# Fitting a nanobody to an aminotransferase surface

A protein surface that mixes exposed hydrophobic side chains with charged groups and backbone atoms poses a chemical problem: a binder has to cover the greasy parts without stripping water from polar groups and leaving them unpaired. The site here, formed by helices and loops, is such a surface. It belongs to an aminotransferase class III-fold pyridoxal phosphate-dependent enzyme from a Candidatus Poseidoniales archaeon.

The target sequence, possibly a single domain of the enzyme: MTTNPRALETAVAVLGQITPELRTNIRERGNELVEKLTALAEKMPEIILKVQGTGLLCSAELDPETHQVVGFGQVEELCRTMGLGIIHGGKNALRFTPHFGITSEEIDLIIEIVERALIFHANDNS

The starting binder, a nanobody (VHH) of 113 residues: QVQLQESGGGLVQPGGSLRLSCAASGTIIERNLMGWYRQAPGKERELVASINKSGNTLYAESVEGRFTISRDNVKNTLYLQMNSLKPEDTAMYYCRDFSGGSWGQGTQVTVSS

In silico complex, binder last:
């Protein structure tokens, strides 16, 4: 985040628009997202090494020996191709920054797209 | 060293069809994740279709139902069948081996009346 005055003024204006209803959604849907990503990681412990989140800001770290996040044909690109706009961060992690009004149905779609991308990318030698 | 050569592009009317081919050497298409990208003028390359080692496919939302990626393992060739073409499909099309590889020169697809 920048520290110039225009950036700070914009951030203050955005925060002033967060209603109690949106704050509740951020908390509840953020917990839901982390829980569902964690459940996915439990299904794929050799692929998803770590899930962390605070509010709607979540990350899933992938094992670089099986899945790279960044690169042509890699997980970030596959997700984006299927319509999920995610970014990368950390040392090989998918980072999720959904809109504040996200619904449970949209969270389910995020999990589905991530799972499809990971399975599609898997290096199947059998 | 991987070499990829795209062909089959051309000028076609809206609603028409084209089949692109990607001949590969230095890699085995059957054993790698492969994909087709496109790049329209002034835009970044975007992945439009991919096929994995098991033969499962993945498509961009904008082309799903209209494009079909496939491969011929005997000829070591990747294909993109493009049906119901739209002006927004106009782009240079490239194939790529995701395990390493380089870009080829691409093949131009132009959809215009």
């Amino acid at each position: 985040m920048t520290t110039n005055p225009r950036a700070l003024e914009t951030a203050v204006a955005v925060l002033g628009q967060i209603t109690p209803e949106l704050r509740t959604n951020i908390r509840e849907r953020g917990n839901e997202l982390v829980e569902k990503l964690t459940a996915l990681a439990e299904k794929m412990p050799e692929i998803i090494l770590k899930v962390q989140g605070t509010g709607l800001l979540c990350s899933a770290e992938l094992d670089p020996e099986t899945h790279q996040v960044v690169g042509f044909g890699q997980v970030e690109e596959l997700c984006r191709t299927m319509g999920l706009g995610i970014i990368h961060g950390g040392k090989n992690a998918l980072r999720f920054t959904p809109h504040f009004g996200i619904t449970s149905e949209e969270i389910d779609l995020i999990i589905e797209i991530v799972e499809r991308a990971l399975i599609f990318h898997a290096n199947d030698n059998s | 060293q991987v070499q990829l050569q795209e062909s089959g592009g051309g000028l076609v009317q809206p609603g028409g069809s084209l089949r692109l081919s990607c001949a590969a050497s230095g890699t085995i298409i059957e054993r790698n994740l492969m994909g087709w990208y496109r790049q329209a003028p002034g835009k970044e390359r975007e992945l439009v279709a991919s096929i994995n080692k098991s033969g499962n496919t993945l498509y961009a939302e904008s082309v799903e139902g209209r494009f079909t990626i496939s491969r011929d393992n005997v000829k070591n060739t990747l294909y993109l069948q493009m049906n119901s073409l739209k002006p927004e499909d106009t782009a240079m099309y490239y194939c790529r081996d995701f395990s390493g590889g380089s870009w080829g020169q691409g093949t131009q697809v132009t959809v215009s009346s």

All structures and binding outcomes here are computed predictions, not laboratory measurements. Numbering is sequential along each chain and follows no antibody scheme. Each variant is made from, and compared with, the template, meaning the best design so far.

## N52V+N56R+T57D

Could N52V+N56R+T57D give the binder a tighter hold on the target?

Result: No, the predicted hold is far looser. In the template's CDR2 loop, Asn52 rests against target Phe120 and hydrogen-bonds to its backbone, while binder Asn56 and Thr57 only graze that residue. The variant has no reliable bound position. Valine's side chain cannot make the hydrogen bond, but any of the three mutations could be responsible.

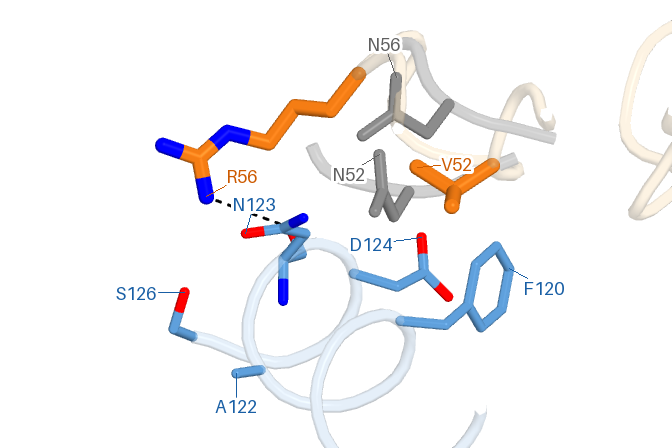
N52V and N56R near target Phe120, Asn123 and Asp124, with old side chains gray, new ones orange and target residues blue. Here and below, any dashes link polar atoms that lie close in one sampled model; only those that persist from model to model count as bonds in the text.

## N52L

Is the interaction with the target likely to be reinforced by N52L?

Result: No, it is predicted to be severely undermined. This mutation alone leaves the binder without a convincing placement. Leucine is close to asparagine in size but has no amide, which suggests that position 52 needs its hydrogen bond to the backbone of target Phe120.

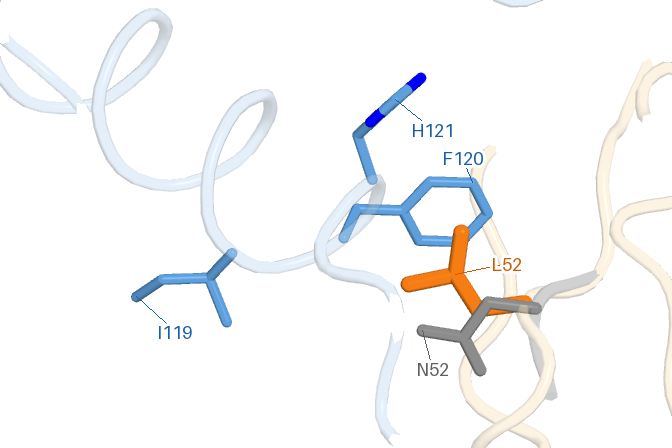
N52L overlaid on the template's pose, beside target Ile119, Phe120 and His121.

## I51L+T57P+L58R

Does I51L+T57P+L58R improve binding, or is it a liability?

Result: It is a serious predicted liability. Of these CDR2 residues, Ile51 and Thr57 hardly reach the target, whereas Leu58 nestles among target Leu78, Thr81, Met82 and Phe120. No dependable complex emerges for the variant. Arginine would bring a charge into a largely hydrophobic patch and proline could distort the loop, though their effects cannot be separated.

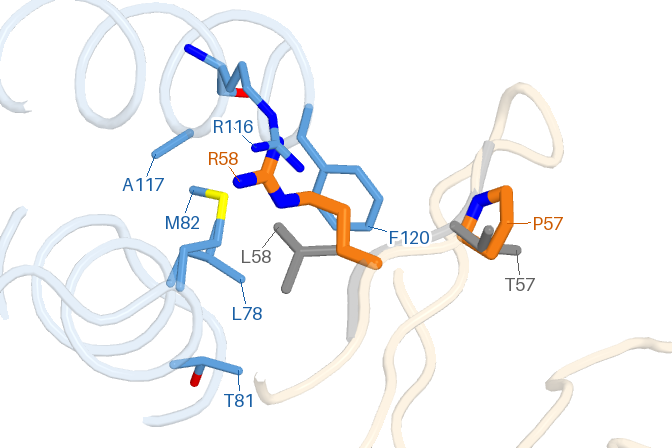
L58R and T57P overlaid on the template's pose, with target Leu78, Thr81, Met82 and Phe120.

## L58F+Y59W

Does L58F+Y59W make this a better or a worse binder?

Result: A much worse binder is predicted. Both CDR2 side chains grow: Leu58, which sits in the hydrophobic patch, and Tyr59, which just brushes target Thr81. Crowding is a plausible cause, but the variant's placement is too uncertain to show new contacts.

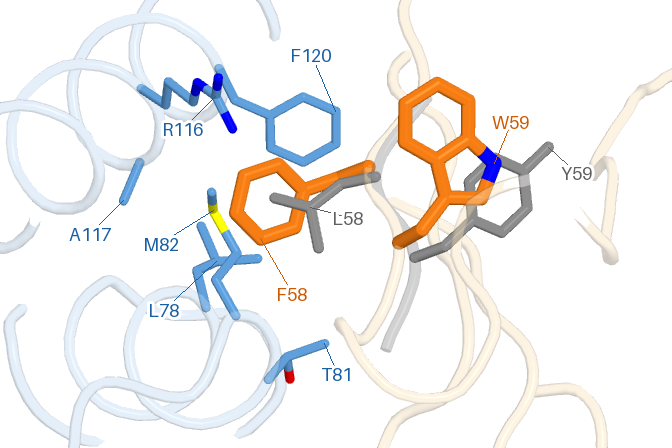
L58F and Y59W with target Leu78, Thr81, Met82 and Phe120.

## Y59F+R96E

Any binding penalty from Y59F+R96E?

Result: Yes, a heavy predicted penalty. Binder Tyr59 loses only a hydroxyl, while Arg96 in CDR3, which lies against target Phe72, becomes shorter and negative. Arginine generally suits an aromatic face better than glutamate does, so R96E is the likelier culprit. With two mutations and no trustworthy bound structure, that remains an inference.

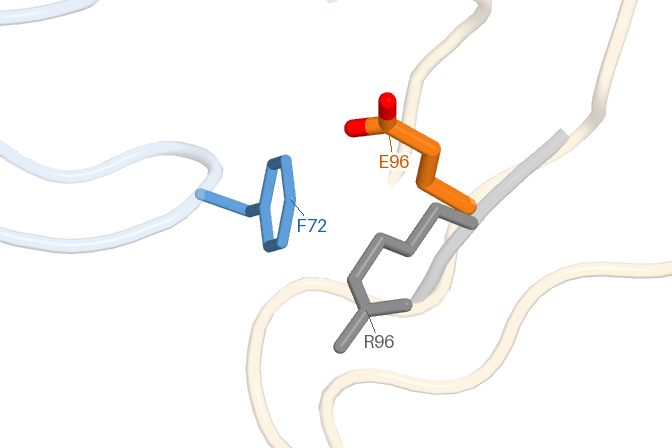
R96E overlaid on the template's pose, beside target Phe72.

## L33V+N56M

How would you characterise the impact of L33V+N56M on the bound state?

Result: The modelled bound state is stabilised, and this variant becomes the template. In CDR1, Val33 keeps the contact that leucine makes with target Phe120. In CDR2, where Asn56 scarcely meets the target, Met56 lies across target Arg116, Ile119 and Phe120. Its flexible, nonpolar chain probably helps by covering more of this helix, although neither mutation is tested alone.

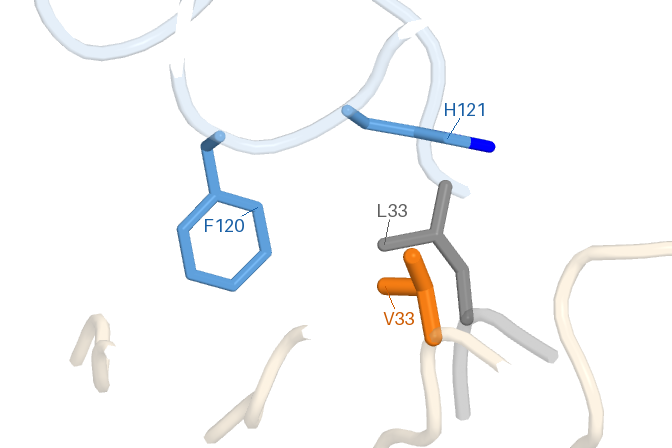
L33V beside target Phe120 and His121.

## Y59D

Could Y59D tighten the binder's hold on the target?

Result: No, the predicted hold stays similar. Binder Tyr59 skims target Thr81, and aspartate only skims Thr81 and Met82. Tolerance of such a drastic swap suggests that this side chain contributes little to the interface. The template keeps tyrosine.

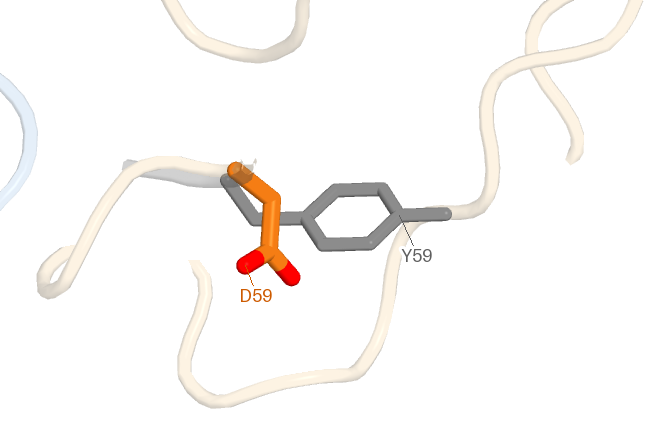
Y59D, with no target residue close enough to be drawn.

## K53Y

Is K53Y likely to reinforce the interaction?

Result: No, it is expected to undermine it badly. In this template, Lys53 of CDR2 forms a salt bridge with target Asp124. Tyrosine replaces the flexible, charged chain with a bulky neutral ring, and no credible bound arrangement remains. Losing the charge pair is a reasonable explanation.

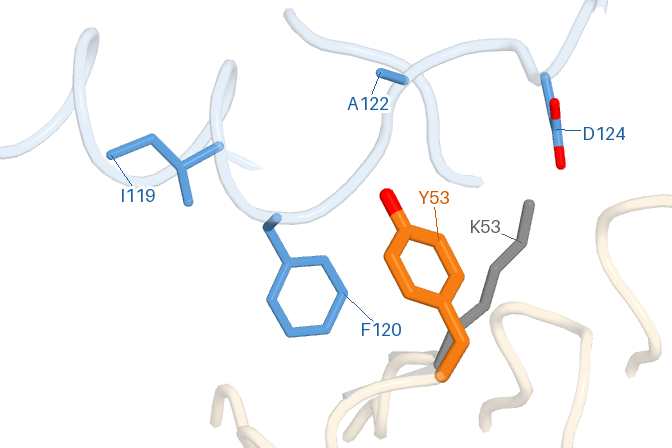
K53Y overlaid on the template's pose, near target Phe120, Ala122 and Asp124.

## T57Q

Does T57Q improve binding, or is it a liability?

Result: Neither; it is predicted to be neutral. Binder Thr57 hydrogen-bonds through its backbone to target Arg116, whereas Gln57 makes only glancing contact with target Arg116 and Phe120. That bond therefore seems dispensable. Threonine stays in the template.

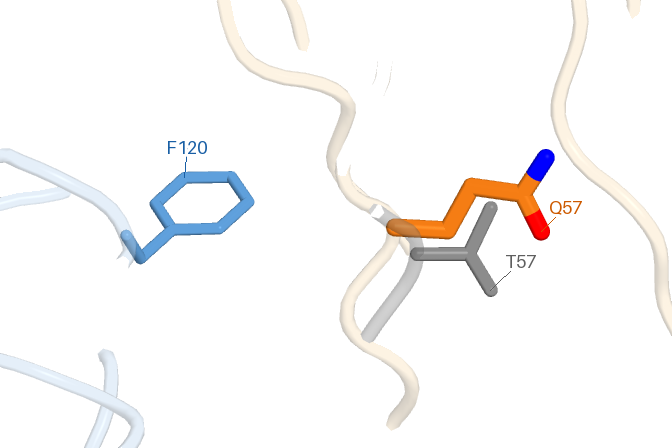
T57Q beside target Phe120.

## V33I+L58Y+Y59W

Would you expect a better or a worse binder from V33I+L58Y+Y59W?

Result: A far worse binder, by prediction. All three side chains grow: Val33 beside target Phe120, Leu58 in the hydrophobic patch and Tyr59 at its edge. The variant cannot be placed with confidence. As in L58F+Y59W, a ring at position 58 may fit poorly, but the shared tryptophan is also a suspect.

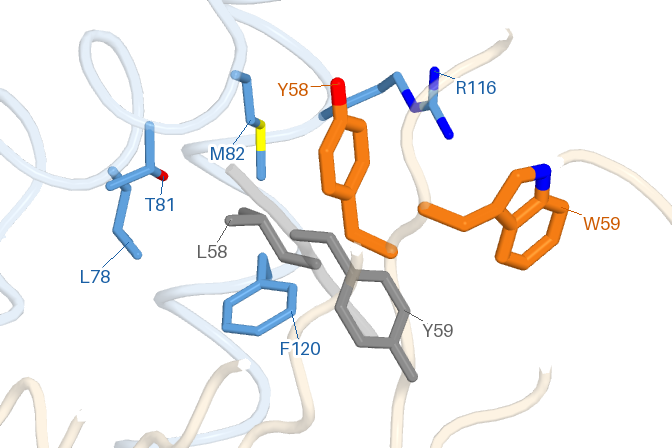
L58Y and Y59W with target Leu78, Thr81, Met82 and Phe120.

## L58F

Any binding penalty from L58F alone?

Result: Yes, the computed penalty is large. Like leucine, binder Phe58 meets target Leu78, Met82 and Phe120, but it gives up Thr81 and reaches Arg116 and Ala117. Both side chains are hydrophobic, so the patch appears to select for shape, preferring branched leucine to a broad, flat ring. Reaching additional residues does not guarantee a better fit.

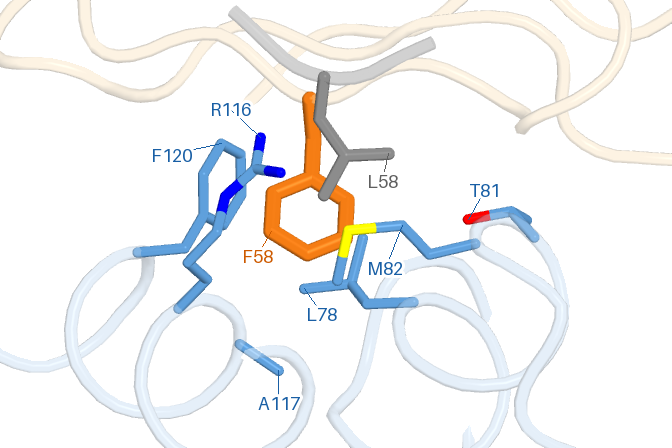
L58F among target Leu78, Thr81, Met82, Arg116, Ala117 and Phe120.

## I28S+R31L+V33R

What does I28S+R31L+V33R do to the bound state?

Result: The modelled bound state is stabilised, and all three CDR1 mutations enter the template. Positions 28 and 31 have no lasting target contact before or after. Where Val33 simply touches target Phe120, Arg33 keeps that contact, hydrogen-bonds to target His121 and the Gly73 backbone, and lies against target Asp124 in a salt bridge. Elsewhere, binder Lys53 gains a hydrogen bond to the Asp124 backbone, and framework Glu61 meets target Gly83.

Arginine's hydrocarbon stem and charged tip seem well matched to this mixed surface, though the other two mutations may also contribute.

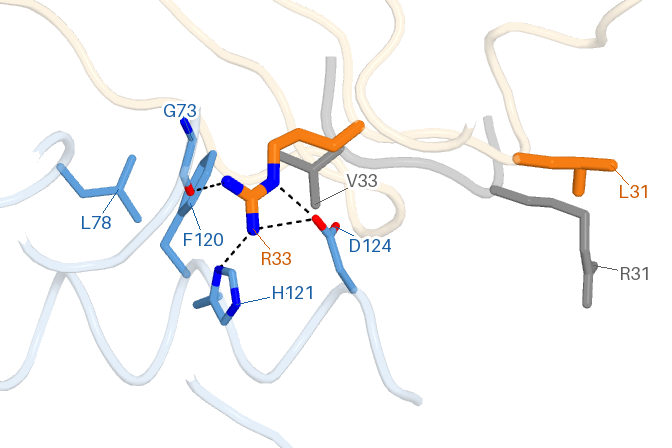
V33R and R31L with target Gly73, Phe120, His121 and Asp124.

## F98Y

Could F98Y give the binder a tighter hold?

Result: Yes, a tighter hold is predicted, and F98Y joins the template. Either ring at this CDR3 position rests on target Phe72 and Gly73, while framework Leu47 loses its contact with target Glu77. The added hydroxyl shows no hydrogen bond to the target, so the contacts do not explain the gain.

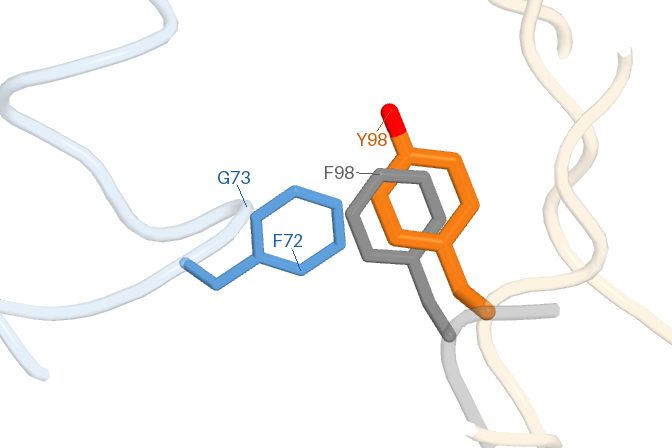
F98Y beside target Phe72 and Gly73.

## R33Y

Is the interaction likely to be reinforced by R33Y?

Result: No, it is predicted to be undermined. Binder Tyr33 retains the hydrogen bond to the target's Gly73 backbone and sits against Gly73, Phe120 and Asp124. However, it lacks arginine's salt bridge to Asp124 and hydrogen bond to His121, which probably accounts for the decline. Binder Met56 also loses target Ile119 and binder Glu61 loses target Gly83, while binder Leu47 regains target Glu77.

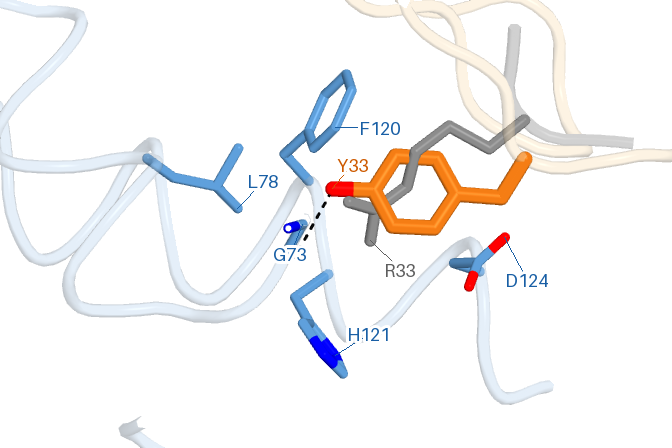
R33Y with target Gly73, Phe120, His121 and Asp124.

## M56R

Does M56R improve binding, or is it a liability?

Result: It is a major predicted liability. Binder Met56 spans target Arg116, Ile119 and Phe120, but arginine keeps only Ile119. Reduced packing and repulsion from target Arg116 may both matter. This supports the idea that methionine contributes to the gain from L33V+N56M.

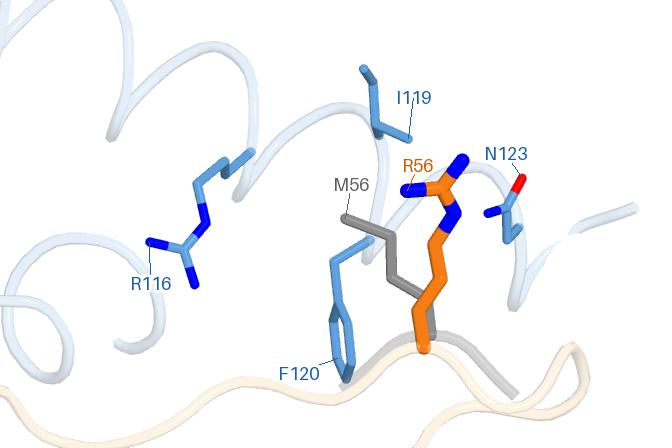
M56R near target Arg116, Ile119, Phe120 and Asn123.

## R33Y+M56E

Does R33Y+M56E turn the template into a better or a worse binder?

Result: A worse binder is predicted. Binder Tyr33 again lacks the polar links to target His121 and Asp124. Binder Glu56 keeps target Phe120 and hydrogen-bonds to Asn123, but leaves Arg116 and Ile119. Binder Lys53 also loses its bond to the Asp124 backbone.

The setback is broadly like that of R33Y alone, hinting that position 56 tolerates a negative charge better than a positive one.

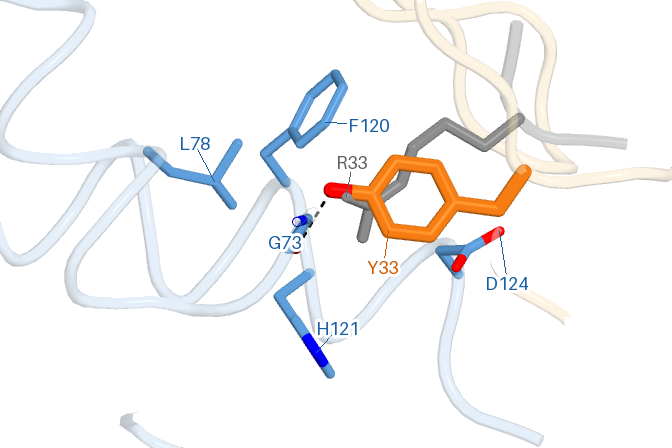
R33Y near target Gly73, Leu78, Phe120, His121 and Asp124.

## I51V+K53Y

Any binding penalty from I51V+K53Y?

Result: Yes, a steep one in the prediction. Binder position 51 remains at the fringe of target Phe120. Binder Tyr53 spreads over target Asn123, Asp124 and Asn125 but loses lysine's hydrogen bond to the Asp124 backbone, and binder Tyr98 parts from target Phe72. Because K53Y alone is so damaging in an earlier template, it is the probable cause here.

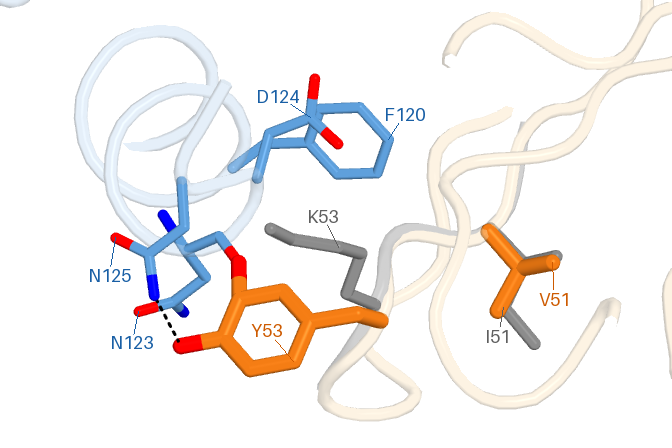
K53Y and I51V with target Phe120, Asn123, Asp124 and Asn125.

## R33Q+L58T

How does R33Q+L58T affect the bound state?

Result: The modelled bound state is strongly destabilised. Binder Gln33 keeps target Phe120 and the bond to the Gly73 backbone, but loses His121 and Asp124. Binder Thr58, smaller and more polar than leucine, keeps target Leu78, Met82 and Phe120 but loses Thr81. Binder Ser50 and Glu61 part from target Phe120 and Gly83 respectively, although binder Leu47 regains target Glu77. Both mutations plausibly cost something, in unknown shares.

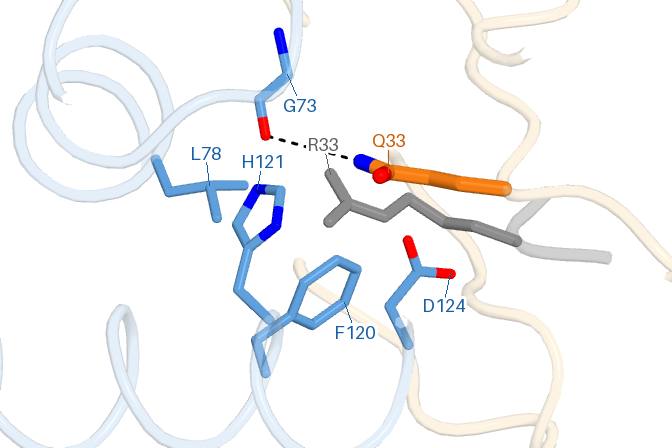
R33Q with target Gly73, Phe120, His121 and Asp124.

## What this target wants from a binder

The best design overall carries I28S+R31L+L33R+N56M+F98Y relative to the start. It is predicted to bind far better than the starting nanobody, and its interface is modelled with confidence.

Its sequence: QVQLQESGGGLVQPGGSLRLSCAASGTSIELNRMGWYRQAPGKERELVASINKSGMTLYAESVEGRFTISRDNVKNTLYLQMNSLKPEDTAMYYCRDYSGGSWGQGTQVTVSS

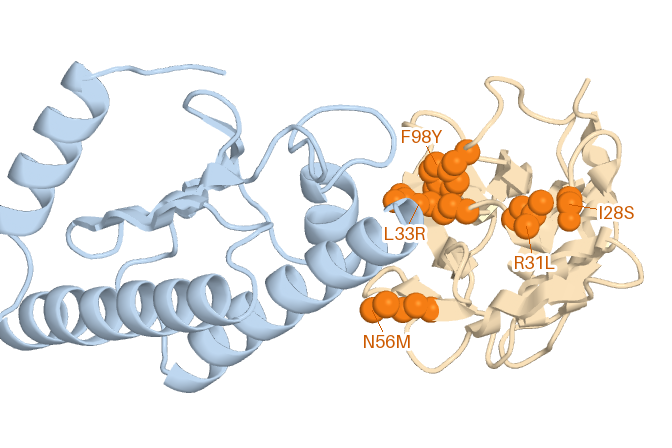
The whole final complex, with the target pale blue, the binder pale orange and side chains that differ from the start as orange spheres.

The predictions favour a binder that surrounds target Phe120 and pairs with the polar groups nearby. In CDR2, that means leucine at 58 for the hydrophobic patch, flexible nonpolar methionine at 56 along the helix, an asparagine amide at 52 for the Phe120 backbone, and lysine at 53 facing target Asp124. In CDR1, they favour arginine at 33, which links target Gly73, His121 and Asp124.

Target Phe72 is covered in the model by binder Tyr37, Arg96, Tyr98 and Trp103, with Tyr37 also hydrogen-bonding to target Glu77. Tyrosine is preferred to phenylalanine at 98, while the framework contacts are untested. Binder positions 57 and 59 each accept a polar replacement without benefit.

The predictions argue against leucine at 52, tyrosine at 33 or 53, arginine at 56 and phenylalanine at 58. Glutamate at 96, glutamine at 33 and the other replacements tried at 52 and 58 also look unfavourable, though they appear only alongside other mutations.